Predicted effects of point mutations in a nanobody against a DeoR family transcriptional regulator

The target was a DeoR family transcriptional regulator from Vibrio taketomensis, of which the sequence used may represent a single domain. The binder was a nanobody, and residues in both chains were numbered sequentially from the first one shown.

Target sequence: MLAQQRKSIIEAMVKEKGSLKVSDLSEEFNVSQETIRRDIDKLQEECTNIVKIHGGVCYVSDNGVPSTVRKNLLVEEKLELAKISFFN

Starting nanobody: EVQLVESGGGLVQAGGSLRLSCAASGSSRGDTSTRWYRQAPGKQRELVASISSDGYRRYVDSVKGRFTISRDNAENTLYLQMNSLKPEDTAVYYCWDISPFGGLKAYWGQGTQVTVSS

Co-folded model of the target and the binder:
Amino acid sequence: MLAQQRKSIIEAMVKEKGSLKVSDLSEEFNVSQETIRRDIDKLQEECTNIVKIHGGVCYVSDNGVPSTVRKNLLVEEKLELAKISFFN
Amino acid sequence: EVQLVESGGGLVQAGGSLRLSCAASGSSRGDTSTRWYRQAPGKQRELVASISSDGYRRYVDSVKGRFTISRDNAENTLYLQMNSLKPEDTAVYYCWDISPFGGLKAYWGQGTQVTVSS
């Protein structure tokens, strides 16, 4: 999986779950925690709704309210769509 | 637990300058991302400036080149230097921080009023 695709999936997952731990993302993508932190740094620079926190990343609305929405089924679907889209 | 206190607001003429401060108390924040928001009368609260844990600074376009965000980690203090102020900058300015403790939680200051007269 390319780094650009991984970043896009992380952004979608954080938006749906509200927050994610670096350790969980490292396991999900089978990459080092350092690699995940670099992805998050890049995402934070690209998107004002992505905020790096201690040990993780969260999604924040335009007015500063952290997201607490849970969308567990949608996260799984987005992972599959991203994989399909990327290989076509 | 973190408490945030803004200061430095006031009345200033257009073209003037103000420096806002946000002191954190209760515990050391360490290297977290922190931000300034503002809310003008009748408007939704908007991001003004942010500084990430690694020092990356971001500004909304309307304040670029006029405002500077900075922080002093030894003093646990966030600053917003506001130059070339315009009447459109009139708002309550809020300091913002976020902590993973006790679930994801945002911390807000009480706000400081900035009024820019023409």

All structures and outcomes described here were computed by models, and none has been tested in an experiment.

The first variant, R58K, was predicted to yield a binder that gripped the target about as firmly as the starting nanobody, which served as the first baseline. Position 58 lies in CDR2. The arginine side chain hydrogen-bonded to the backbone of target E45, at the end of a helix, and lay against T48 in the following loop. The lysine reproduced both contacts. Since both side chains are long and positively charged, the exchange probably cost little. The baseline kept R58.

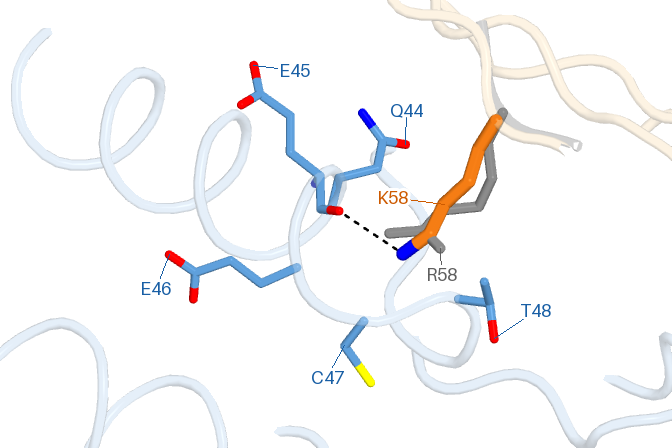
Close-up of R58K, with the old side chain in gray, the new one in orange and target residues Q44, E45, E46, C47 and T48 in blue. The close-ups each come from a single predicted structure, whose polar contacts are dashed; the text goes by what most predictions agree on, which may be fewer bonds.

P100D, in CDR3, was predicted to enhance affinity, by a plain margin. The proline had made no lasting contact with the target, and the aspartate only grazed I53, a strand residue. The clearer change was at the binder's L104, which now also rested against target I53 and T68. An acidic side chain may suit this polar edge of the site, near H54, better than an apolar ring, although the contacts alone do not establish this. P100D was carried forward into the baseline.

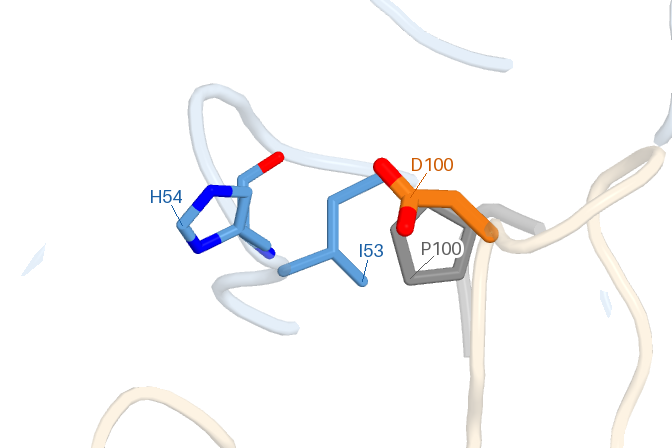
Close-up of P100D, with the old binder laid onto the new pose and target residues I53 and H54 drawn.

The affinity conferred by S99D was predicted to equal that of the baseline, to within a small difference. Position 99 is also in CDR3, beside the newly introduced D100, but neither the serine nor the aspartate held any lasting contact with the target. A side chain that does not reach the target would be expected to have little influence, even when it gains a charge. The baseline was left unchanged.

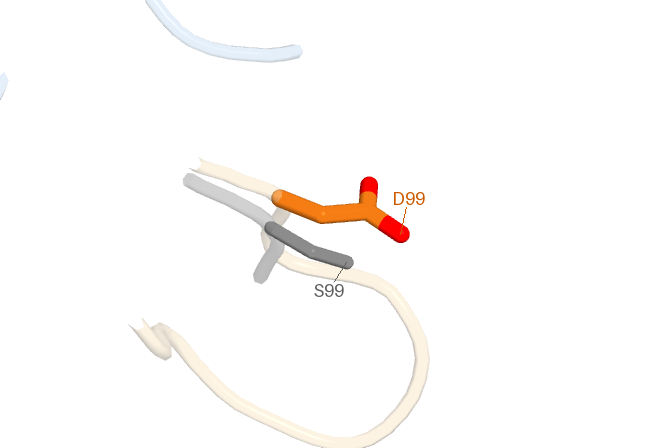
Close-up of S99D, where no target residue lies close enough to be drawn.

The double variant D54P/D100L was predicted to weaken affinity for the target greatly. In CDR2, D54 had sat near the acidic target residues D41 and E45, an apparently unfavorable pairing of like charges, and P54 rested against D41 instead. In CDR3, L100 made fuller contact with I53 than D100 had. The binder's Y37 gained hydrogen bonds to the backbone of D62 and G64, and S52 touched Q44, but R45 lost its hydrogen bond to the backbone of N63. The added contacts do not explain so large a loss, and the two mutations cannot be separated. Both were dropped.

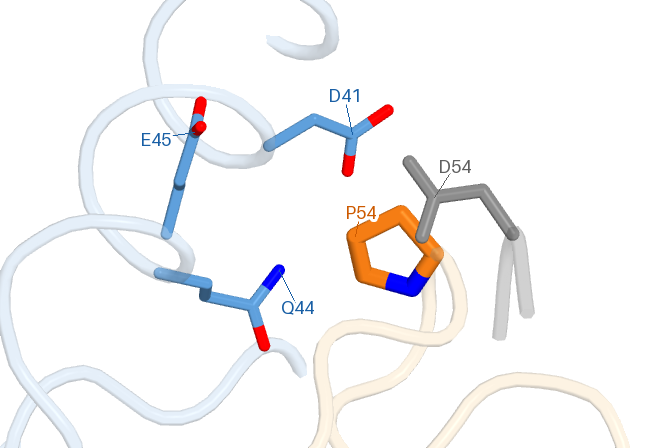
Close-up of D54P, with target residues D41, Q44 and E45 drawn.

With the baseline as the reference, I98D was predicted to lower affinity for the target sharply. I98, in CDR3, had been in contact with I53 on a target strand and P66 in a loop. The model did not place D98 reliably, so no replacement contacts could be read. The likely reason is that a charged side chain is poorly suited to apolar surroundings that an isoleucine fills well. I98 was retained.

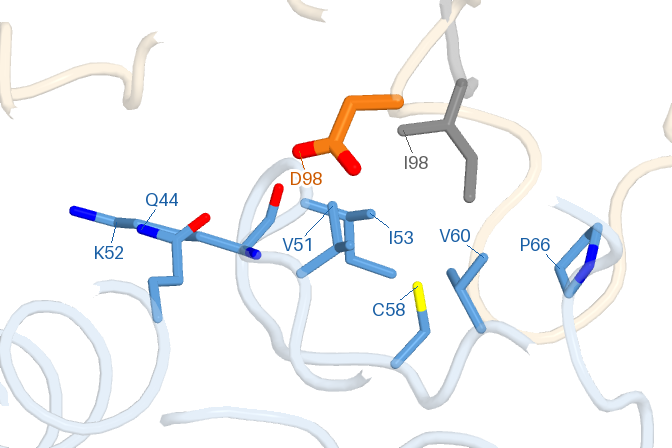
Close-up of I98D, with the variant laid onto the earlier design's pose and target residues Q44, V51, K52, I53, C58, V60 and P66 drawn.

Swapped into the baseline, the D31E mutation was not expected to alter binding to the target appreciably. Position 31 is in CDR1, where the aspartate made only marginal contact with H54, a loop residue of the target. The glutamate did the same. The negative charge was preserved and the contact was slight in both cases, which would account for the small effect. D31 stayed in the baseline.

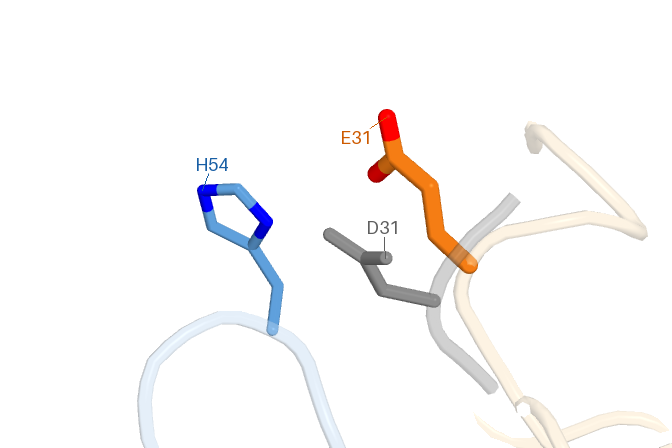
Close-up of D31E, with target residue H54 drawn.

S53H/D100V was predicted to yield a binder that gripped the target far less firmly than the baseline. S53, in CDR2, had lightly touched target D41 and K52, while D100 had grazed I53. Neither new side chain was positioned with confidence, so the contacts cannot show what went wrong. One possibility is that replacing D100 with an apolar valine removed a useful negative charge, but the bulkier H53 may equally have contributed. Neither mutation was kept.

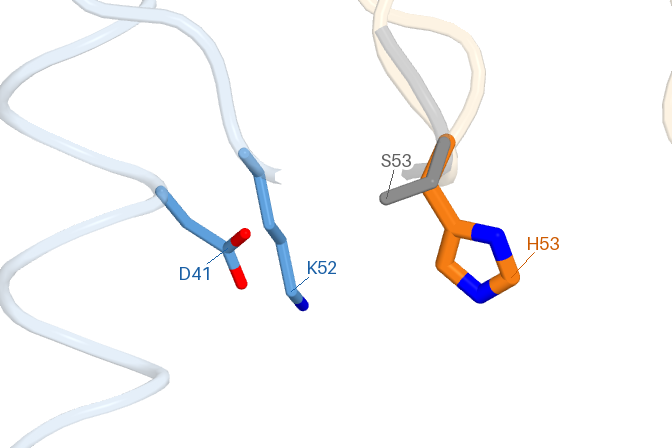
Close-up of S53H, with the variant laid onto the earlier design's pose and target residues D41 and K52 drawn.

The pair D54Y/K105W was predicted to diminish affinity, by a plain margin. Y54 lay against D41 and E45 and hydrogen-bonded to both, replacing a close approach of like charges with apparently better contacts. In CDR3, K105 had scarcely reached P66, whereas W105 lay against target L81. Meanwhile, the binder's L104 lost its contacts with I53 and P66, and F101 moved against I53. The loss of apolar contact by L104 may have outweighed the gains, but the share of each mutation remains unknown. The baseline did not change.

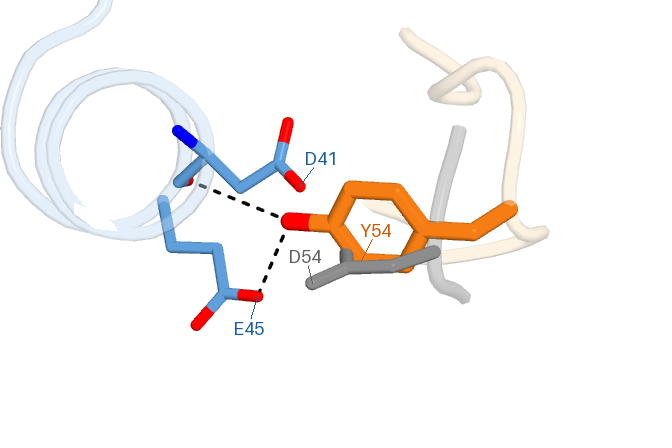
Close-up of D54Y, with target residues D41 and E45 drawn.

The affinity conferred by D100Q was predicted to trail that of the baseline, again plainly. Unlike D100, which had only grazed I53, Q100 lay against that residue and hydrogen-bonded to the backbone of H54. In CDR2, D54 also moved out of range of E45. On contacts alone the variant should not have suffered. Glutamine is polar but uncharged, so the result is consistent with a benefit from the negative charge at position 100. D100 was retained.

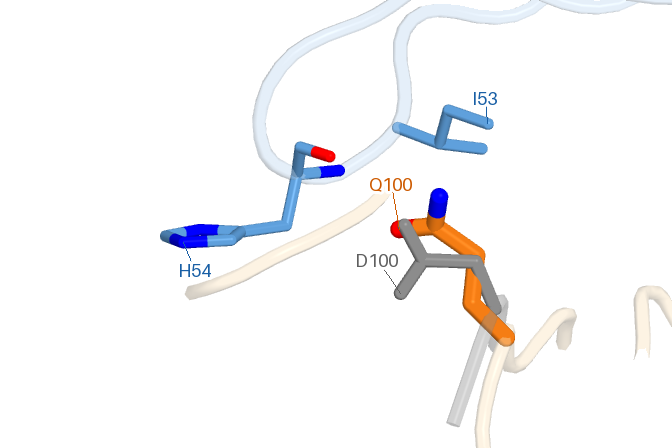
Close-up of D100Q, with target residues I53 and H54 drawn.

R58K/L104I was predicted to improve affinity for the target, by a plain margin. K58 kept its contact with T48 and hydrogen-bonded to the backbone of both E45 and E46. In CDR3, I104 maintained the apolar contacts of L104 with I53, C58 and P66 but gave up T68, while D100 came to rest against H54. R58K alone had made little difference in the starting nanobody, which points toward L104I, but that test preceded P100D and does not settle the matter. Both mutations joined P100D in the baseline.

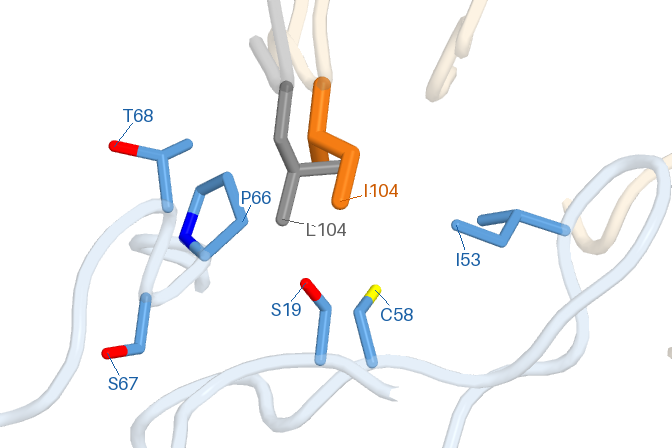
Close-up of L104I, with target residues S19, I53, C58, P66, S67 and T68 drawn.

With this baseline as the reference, S53D/D54N was predicted to raise affinity for the target, also plainly. The two neighboring CDR2 positions changed in complementary ways. S53 had only brushed Q44 and K52, whereas D53 hydrogen-bonded to Q44 and formed a salt bridge with K52, despite lying near the acidic D41. N54 no longer carried the charge that had faced D41 and E45, and kept only a slight contact with D41. Placing the acid beside the target's lysine, rather than between its acids, probably helped, but the mutations were not tested separately. Both were carried forward.

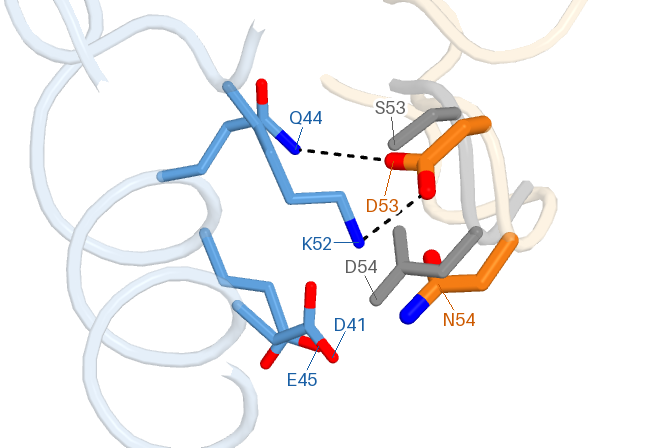
Close-up of S53D/D54N, with target residues D41, Q44, E45 and K52 drawn.

Swapped into the new baseline, the S99D mutation was not expected to alter binding to the target noticeably. This repeated the earlier substitution in a binder that now also carried K58, I104, D53 and N54. Once more, neither S99 nor D99 held a lasting contact with the target. The position appears to lie too far from the target for the added charge to matter much. S99 stayed in the baseline.

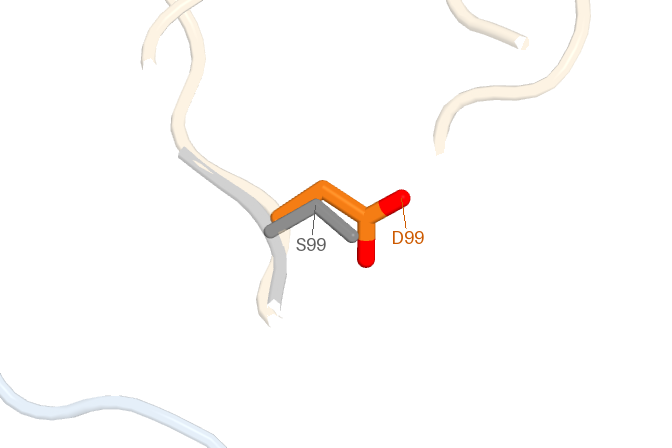
Close-up of S99D in the later baseline, where no target residue lies close enough to be drawn.

I98M/S99D was predicted to yield a binder that gripped the target less firmly than the baseline, by a plain margin. I98 had rested against V51 and I53. M98 kept V51, lost I53 and reached C58 and P66 instead, while D100 gained contact with I53 and a hydrogen bond to the backbone of H54. D99 again made no lasting contact, and S99D alone had been nearly neutral in this same baseline, so the loss can be assigned mainly to I98M. The longer, more flexible methionine probably filled the apolar site less well than isoleucine. Neither mutation was kept.

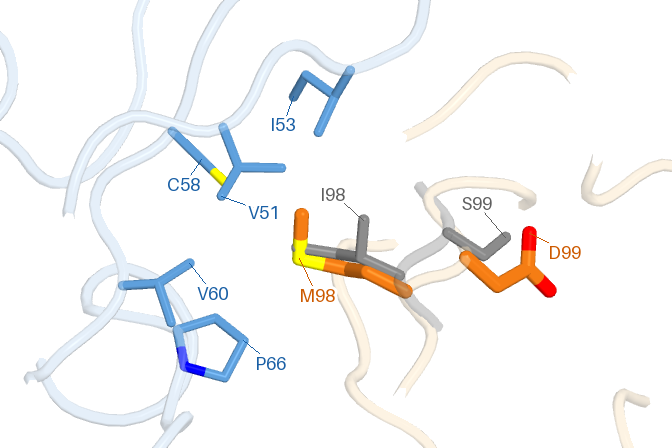
Close-up of I98M/S99D, with target residues V51, I53, C58, V60 and P66 drawn.

The double variant R35N/D53E was predicted to diminish affinity severely. In CDR1, R35 had hydrogen-bonded to the backbone of T48. In CDR2, D53 had contacted Q44 and K52. Neither N35 nor E53 was placed reliably, so the fate of these interactions is uncertain. Asparagine is shorter than arginine and lacks its charge, which may have cost the contact with T48, but the longer E53 could also have disturbed the site. The baseline retained R35 and D53.

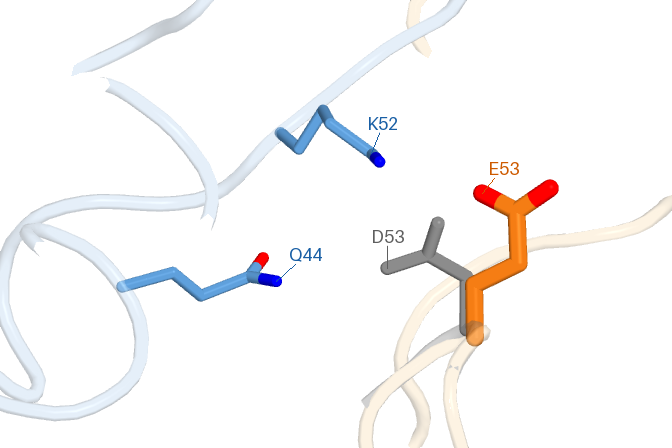
Close-up of D53E, with the variant laid onto the earlier design's pose and target residues Q44 and K52 drawn.

The affinity conferred by S33N/S99D was predicted to equal that of the baseline, or nearly so. S33, in CDR1, had hydrogen-bonded to Q44. N33 preserved that bond, lay against V51 and added a hydrogen bond to the backbone of K52. D99 remained without lasting contact. Because S99D alone had been nearly neutral here, S33N also appeared close to neutral. Both residues at position 33 are small and polar, which may explain their similar performance, although the extra contacts brought no clear gain. The baseline was unchanged.

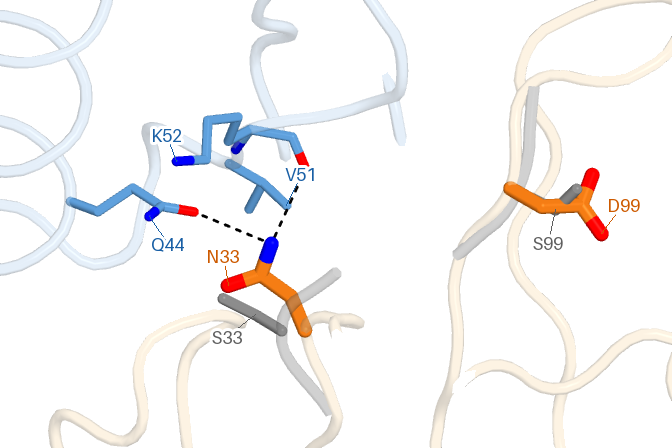
Close-up of S33N/S99D, with target residues Q44, V51 and K52 drawn.

A106V was predicted to leave affinity for the target much as it was. A106, in CDR3, had rested against P66, and V106 did likewise. Elsewhere, D100 gained contact with I53 and a hydrogen bond to the backbone of H54, but W96 lost its contact with V60. Valine is only modestly larger than alanine and equally apolar, so it was probably accommodated without much disturbance. The baseline kept A106.

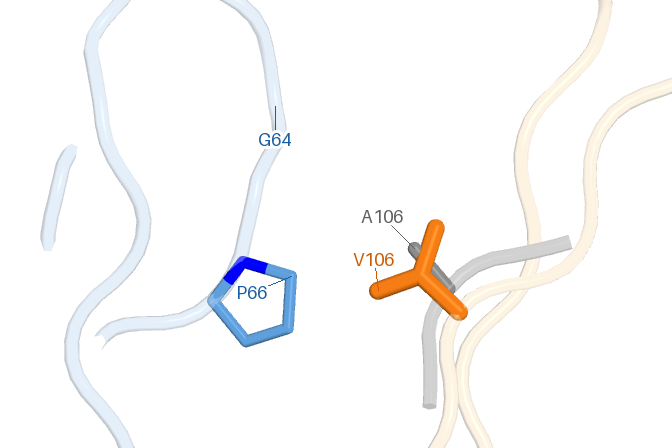
Close-up of A106V, with target residues G64 and P66 drawn.

With the baseline as the reference, A106M was predicted to lower affinity for the target sharply. M106 retained the contact with P66 and added one with V60. At the same time, R45 lost its hydrogen bond to the backbone of N63, I104 lost contact with P66, and D100 gained a hydrogen bond to the backbone of H54. Since valine had been tolerated at this position, the greater length of methionine, rather than apolar character, was probably the difficulty. A106 was retained.

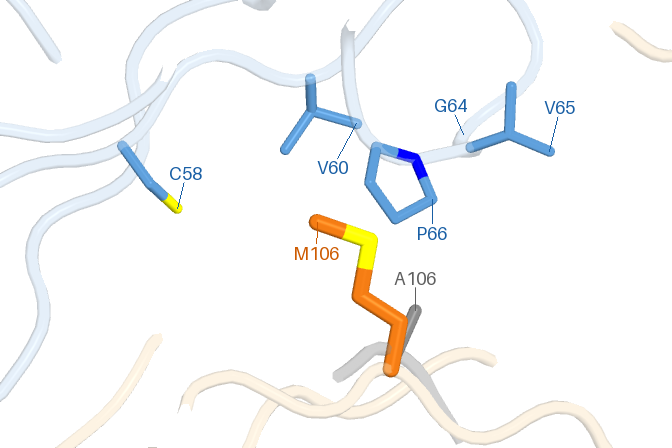
Close-up of A106M, with target residues C58, V60, G64, V65 and P66 drawn.

The best design overall was therefore the baseline that carried S53D, D54N, R58K, P100D and L104I. It was predicted to bind far better than the starting nanobody, and its modelled interface was confident.

Final nanobody: EVQLVESGGGLVQAGGSLRLSCAASGSSRGDTSTRWYRQAPGKQRELVASISDNGYRKYVDSVKGRFTISRDNAENTLYLQMNSLKPEDTAVYYCWDISDFGGIKAYWGQGTQVTVSS

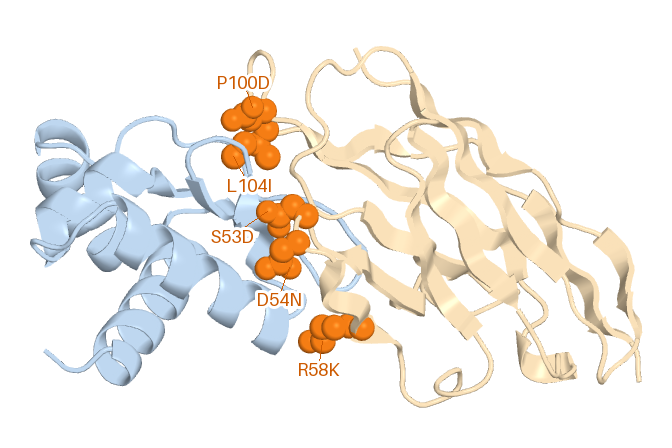
The whole final complex, with the target in pale blue, the binder in pale orange and the side chains that differ from the start as orange spheres.

Taken together, the predictions favored a binder that placed compact apolar side chains from CDR3 against the target's V51, I53, C58 and P66. Isoleucine was preferred at position 98, where aspartate was strongly disfavored and methionine plainly so. Position 104 also called for an apolar residue. Isoleucine appeared in an improved design, but its advantage over leucine was not isolated. At position 106, alanine and valine performed alike, whereas methionine was too large a change. W96 contributed a broad aromatic contact with V51 and V60 in the final model, though it was never varied.

The polar part of the interface depended on where charge was placed. Aspartate at position 100 was favored over proline and glutamine in single substitutions, and both pairs that replaced it with leucine or valine fared badly. In CDR2, the predictions favored D53, beside K52, together with an uncharged N54 near D41 and E45, but the benefit belongs to the pair. A long, positively charged residue was suitable at position 58, where arginine and lysine were nearly equivalent when compared directly. R35 and R45 reached the backbone of T48 and N63, respectively. It would be prudent to keep both, although R35N was tested only alongside D53E and R45 was not varied.

Other positions offered more freedom. Serine and asparagine appeared interchangeable at position 33, as did aspartate and glutamate at position 31, and S99D changed little in either baseline. The main features to avoid were a charge at position 98, a long side chain at position 106 and the loss of the acid at position 100. Additional contacts were not a reliable guide by themselves, since several variants gained them and were still predicted to bind less well.